# Fitting a minibinder to a GyrI-like domain

The site on this GyrI-like domain-containing protein from Pseudomonadota poses a mixed chemical problem. Its helices and loops present aromatic and aliphatic side chains among amides, charges and exposed backbone. A binder has to cover greasy surface while compensating any polar group it takes away from water.

Target sequence: MQPTLYLVNHIVTNNFNDPDILQKFNRLWQESSHLFAGGNAVYGVYHNYRSDYKGDYTCSTATETVQEKADVLTPPETDYRIFPCTRETVPQTWQQIWQLEENGGLSRAYQADYEKYCADGSVEIHIGLKAQ

Starting minibinder, 79 residues: KLTPRQKEIIQLARQLVAEMKKDGFDEDEPEEFLEAVKDNLDDPDAIVSAVQEYVNKGKSNPKIERLFIAILILLYRPP

Folding the sequences together gives this model.
Amino acid sequence: MQPTLYLVNHIVTNNFNDPDILQKFNRLWQESSHLFAGGNAVYGVYHNYRSDYKGDYTCSTATETVQEKADVLTPPETDYRIFPCTRETVPQTWQQIWQLEENGGLSRAYQADYEKYCADGSVEIHIGLKAQ
Amino acid sequence: KLTPRQKEIIQLARQLVAEMKKDGFDEDEPEEFLEAVKDNLDDPDAIVSAVQEYVNKGKSNPKIERLFIAILILLYRPP
């Protein structure tokens, strides 16, 4: 069962065609840094994909804690694959995910995917799968 | 003195150079890219520009593209 996520902030960007991508991500996390002090999980949510990893997408910061006036997102009730990692290994874990996608080992839906930053310091990357 | 993040960026750039050489890129292009990364470790926006410029030349393949994204992710990791 997917969590109900309260969206705190967001950016719209493109990995290859947005020269401001670094500034956008730095501001997103800087403006959301207070969420890490709350003792609850913090989410980075990738959604509104125009296509695949090459297209425009939205990245939102989110919590499970009710936020007054926040937009709400519930990830689809499709199958998800979970990749446990650490804050330090998030980049390597994304490389693993992309390698699996390239070799046919992972069939990504490109609806909503998320990084869950747990209060204990662990991280999980949740990847939405195509329906069979 | 290089930070752990800067060391990872160089490591990924070296992997990228190796992939470029496998694809028959001009002899100088991979080394020029690596030197640009190494020379601009204090200027992350310059690294982003170099990565995006290369990908948009249309010579890349999915493996190369994903290594470029891994470099981008290191530049904007959350705290």

Each step makes one replacement in the template, meaning the best design so far. All the structures and changes in binding here come from computation, and none is measured.

## Step 1: p.Asn56Lys

Asn56, on binder helix 3, hydrogen-bonds to the backbone of target Phe16, in a loop. The p.Asn56Lys variant is predicted to bind about as strongly as the template.

The lysine finds no lasting partner, and the salt bridge from binder Arg66 to target Glu102 also disappears. Neither lost contact seems essential in this setting. The template is unchanged.

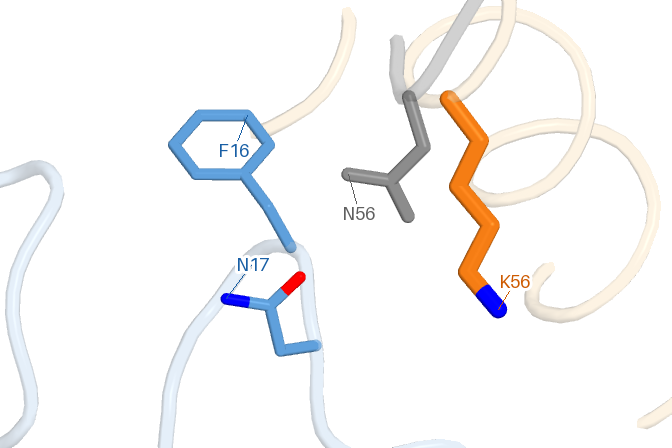
The p.Asn56Lys replacement beside target Phe16 and Asn17, with the old side chain in gray, the new one in orange and target residues in blue. In every panel, a dashed line is a polar contact in that particular model; the text goes by what most predictions agree on, which may be fewer bonds.

## Step 2: p.Gln52Glu

Binder Gln52, also on helix 3, lies against target Phe16 and hydrogen-bonds to the backbone of Asn15 and Asp18. Consider p.Gln52Glu: it is predicted to hurt binding badly.

The variant cannot be placed on the target with confidence. Glutamate has nearly the shape of glutamine, but it cannot donate a hydrogen bond, and its charge probably sits poorly near backbone carbonyls. Gln52 stays.

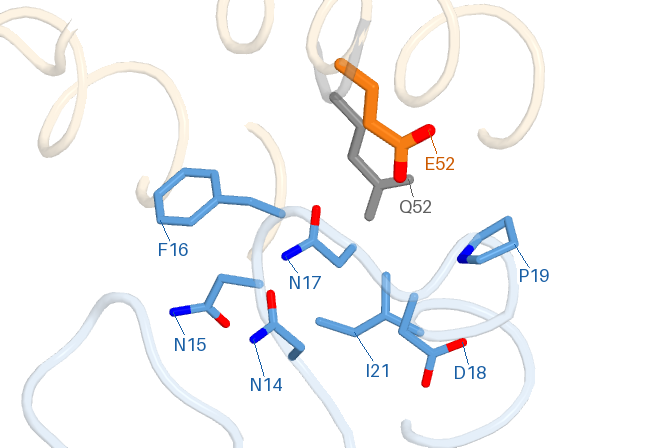
The p.Gln52Glu variant laid onto the template's pose, with target Asn14 through Pro19 and Ile21.

## Step 3: p.Asn56Val

Valine offers a branched hydrocarbon in place of the binder amide that bonds to the target's Phe16 backbone. The model suggests that p.Asn56Val leaves affinity roughly where it was.

Val56 makes no persistent contact, and binder Gln52 loses its bond to target Asn15. Again the amide at position 56 appears dispensable, but with nothing gained, the template stands.

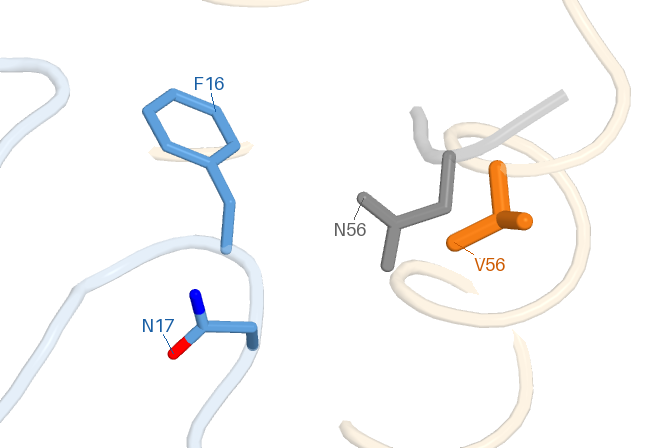
The p.Asn56Val replacement with target Phe16 and Asn17.

## Step 4: p.Asn56Arg

The same binder asparagine, with its bond to target Phe16, now gives way to a long cation. As a result of p.Asn56Arg, predicted affinity holds.

Arg56 only grazes target Phe16 and Asn17, while binder Lys63 comes to rest against target Glu102. Tolerance of lysine, valine and arginine suggests that side chains here can turn toward solvent. The template keeps Asn56.

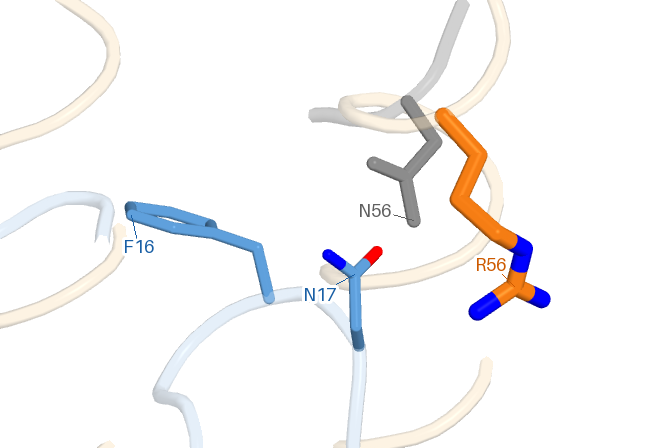
The p.Asn56Arg replacement with target Phe16 and Asn17.

## Step 5: p.Glu65Ile

Glu65, on binder helix 4, touches target Phe16 and hydrogen-bonds to Tyr53 in another target loop. Here is the call for p.Glu65Ile: predicted binding is sharply down.

No reliable pose emerges. Isoleucine cannot make the hydrogen bond to Tyr53, which may help locate this end of the helix. The replacement is dropped.

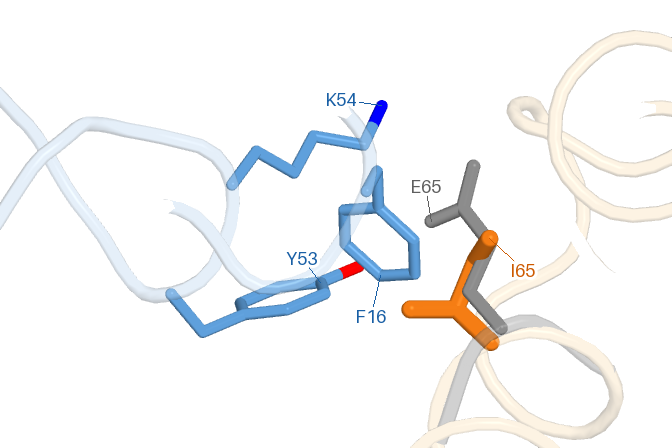
The p.Glu65Ile variant laid onto the template's pose, with target Phe16, Tyr53 and Lys54.

## Step 6: p.Glu8Asp

Glu8, on binder helix 1, brushes target Glu88 and Gln92. The binder is changed by p.Glu8Asp, and what follows for computed binding is no net effect.

The shorter acid just reaches Gln92. Elsewhere, binder Tyr76 picks up target Ile21 and binder Arg77 meets target Val90, to no evident benefit. Position 8 is probably too peripheral to matter much, and the template stays.

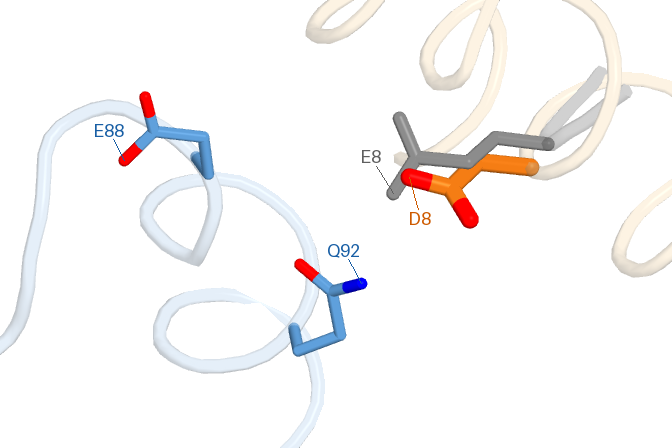
The p.Glu8Asp replacement with target Glu88 and Gln92.

## Step 7: p.Gln52Asn

This replacement keeps the amide that binder Gln52 presents to the backbone of target Asn15 and Asp18, on a chain one carbon shorter. The p.Gln52Asn variant is expected to bind less strongly.

Its placement on the target is uncertain. Taken with the glutamate result, this suggests that the loop requires both an amide and glutamine's reach. Gln52 is retained.

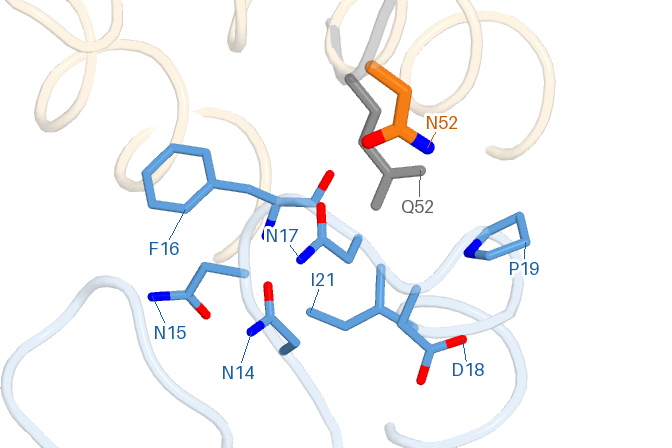
The p.Gln52Asn replacement with target Asn14 through Pro19 and Ile21.

## Step 8: p.Asp45Arg

Asp45, on binder helix 3, makes only glancing contact with target Leu22. Take the charge reversal p.Asp45Arg: it doesn't appreciably change modelled binding.

Arginine stretches out to lie against target Gln23. Such a contact may repay little more than the cost of ordering a flexible side chain. Asp45 remains.

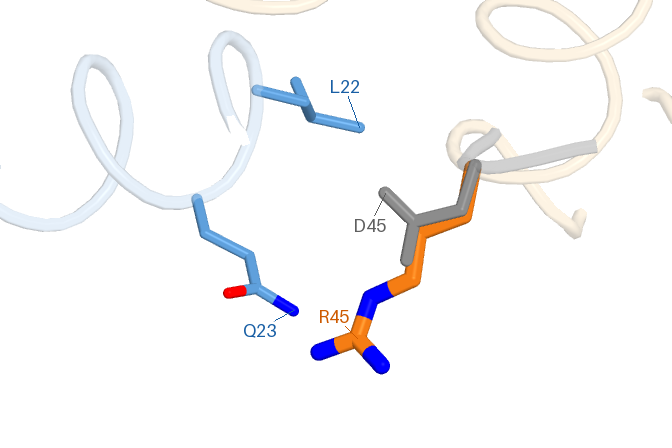
The p.Asp45Arg replacement with target Leu22 and Gln23.

## Step 9: p.Pro78Ser

Pro78, in the binder's C-terminal loop, rests on target Trp29 and Tyr117. The model suggests that p.Pro78Ser leaves affinity higher than before.

Serine itself only skims target Pro91, but binder Pro79 now settles against Tyr117. Removing a proline ring frees the backbone, which plausibly lets the tail seat itself better. This variant becomes the template.

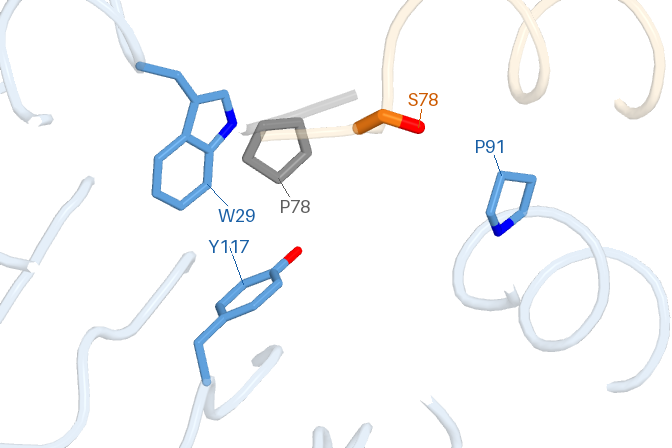
The p.Pro78Ser replacement with target Trp29, Pro91 and Tyr117.

## Step 10: p.Tyr76Ile

In the same binder loop, Tyr76 now covers Ile21, Leu22 and Phe25 on a target helix. As a result of p.Tyr76Ile, predicted affinity increases greatly.

Isoleucine touches the same residues, and farther off, binder Asn56 gains a hydrogen bond to target Asn17. A compact hydrocarbon probably fits this nonpolar patch better than a long ring bearing a hydroxyl. Ile76 joins Ser78 in the template.

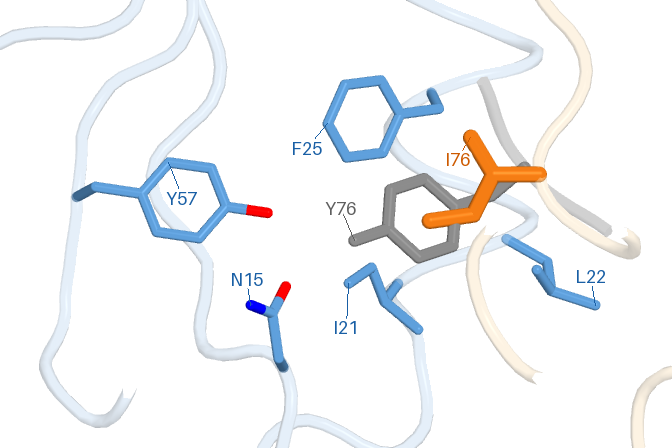
The p.Tyr76Ile replacement with target Asn15, Ile21, Leu22, Phe25 and Tyr57.

## Step 11: p.Ser78Ile

In this template, binder Ser78 lightly touches target Trp29, Arg87 and Tyr117. The prediction for p.Ser78Ile is that binding is far down.

Ile78 does nestle against target Trp29, Phe36 and Tyr117, and binder Pro79 and Phe68 gain contacts too. However, binder Asp45 and Asn56 lose their hydrogen bonds to target Gln23 and Asn17, and binder Arg66 leaves target Gln99. Both proline and isoleucine engage these aromatics and fare worse than serine, so anchoring position 78 there may pull the rest of the binder out of register. Ser78 stays.

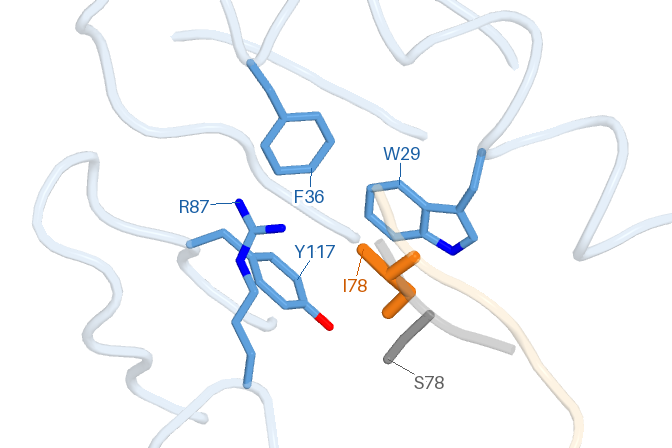
The p.Ser78Ile replacement with target Trp29, Phe36, Arg87 and Tyr117.

## Step 12: p.Ile73Thr

Ile73, on binder helix 4, sits against target Pro91 and Trp98. With p.Ile73Thr in the binder, what follows for predicted binding is essentially no change.

Threonine keeps those contacts. Like isoleucine it branches at the beta carbon, and that shape may be enough here. The template keeps Ile73.

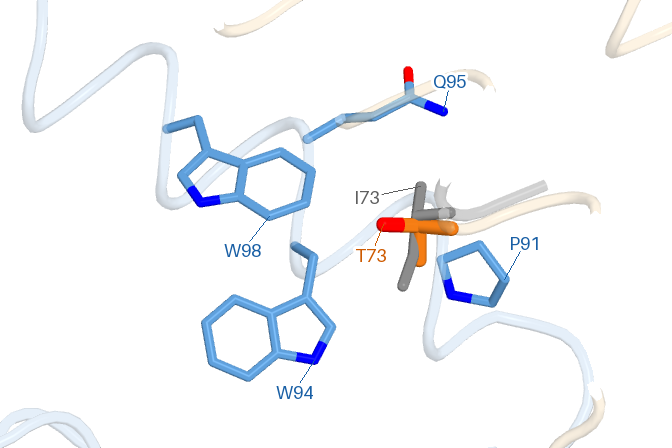
The p.Ile73Thr replacement with target Pro91, Trp94, Gln95 and Trp98.

## Step 13: p.Glu65Ala

Binder Glu65 now lies against target Phe16, Tyr53 and Lys54, still hydrogen-bonded to Tyr53. The p.Glu65Ala variant is predicted to bind much less strongly.

Alanine touches Phe16 and Tyr53 but gives up the hydrogen bond and Lys54. Although binder Phe68 gains contacts, helix 3 loosens: Val55 and Asn56 lose their packing and backbone bond at target Phe16, and Asp45 its bond to target Gln23. Since large and small hydrocarbons both do poorly, the carboxylate is likely what counts. Glu65 is kept.

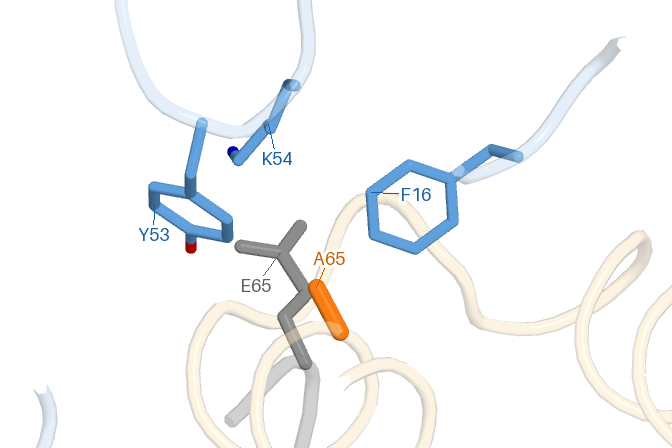
The p.Glu65Ala replacement with target Phe16, Tyr53 and Lys54.

## Step 14: p.Ile69Leu

Ile69, on binder helix 4, sits among the rings of target Phe16, Tyr53 and Trp98. Let's look at p.Ile69Leu: in the model, it helps binding.

Leucine keeps these neighbours and also reaches target Asn15. Target Gln95 gains a hydrogen bond with the backbone of binder Ala70 and contact with binder Ile73. Moving the branch away from the backbone favors a helix and may let this one settle closer. Leu69 enters the template.

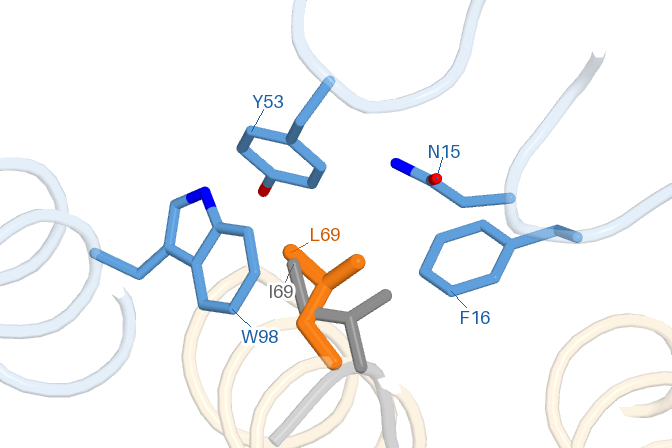
The p.Ile69Leu replacement with target Asn15, Phe16, Tyr53 and Trp98.

## Step 15: p.Arg66Glu

Arg66, on binder helix 4, runs along target Trp98 and Gln99 and forms a salt bridge with Glu102. The model suggests that p.Arg66Glu leaves affinity lower than before.

Glutamate touches and hydrogen-bonds to Gln99 but abandons Trp98 and Glu102. Binder Phe68 gains contacts, while binder Glu8, Asp45 and Asn56 lose hydrogen bonds. The salt bridge vanishes without apparent cost in step 1, so repulsion from Glu102 or the uncovering of Trp98 may be the greater problem. Arg66 stays.

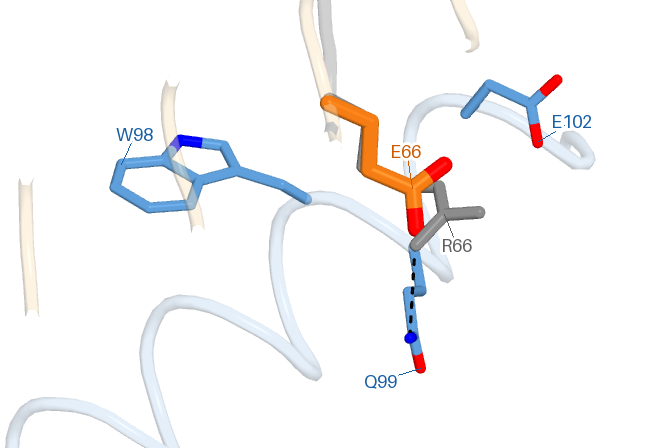
The p.Arg66Glu replacement with target Trp98, Gln99 and Glu102.

## Step 16: p.Glu8His

Binder Glu8 by now hydrogen-bonds to target Gln92 and Gln95. After p.Glu8His, computed affinity holds about level.

Histidine merely grazes Gln95. The lost bonds are probably exposed enough for water to replace them cheaply, consistent with the tolerance of aspartate. The template is unchanged.

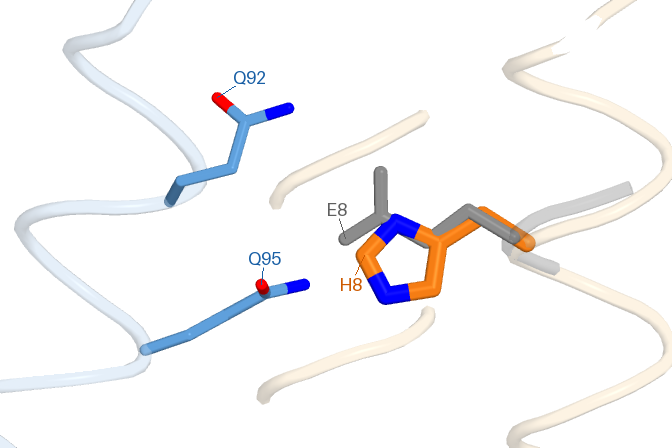
The p.Glu8His replacement with target Gln92 and Gln95.

## The resulting design

The best design carries p.Pro78Ser, p.Tyr76Ile and p.Ile69Leu. It is predicted to bind far better than the starting minibinder, and its interface is modelled with confidence.

Final sequence: KLTPRQKEIIQLARQLVAEMKKDGFDEDEPEEFLEAVKDNLDDPDAIVSAVQEYVNKGKSNPKIERLFLAILILLIRSP

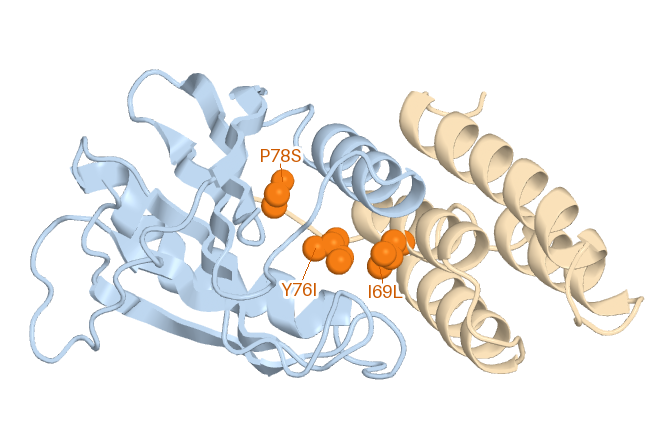
The final complex, with the target in pale blue, the binder in pale orange and the side chains of Leu69, Ile76 and Ser78 as orange spheres.

## What this target wants

The predictions favor aliphatic packing held in place by specific polar groups. Binder position 69 does better with leucine among target Phe16, Tyr53 and Trp98, and position 76 with isoleucine on target Ile21, Leu22 and Phe25. The favored polar anchors are binder Gln52, whose amide reaches the backbone of target Asn15 and Asp18, and binder Glu65, whose carboxylate meets target Tyr53. Arginine suits position 66, beside target Trp98 and Glu102, and a small serine suits position 78.

The predictions argue against shortening or charging Gln52, making position 65 nonpolar, placing an acid at 66, or putting a bulky hydrophobe at 78, even though it adds local contacts. Binder positions 8, 45, 56 and 73 accept the replacements tried with little predicted gain or loss.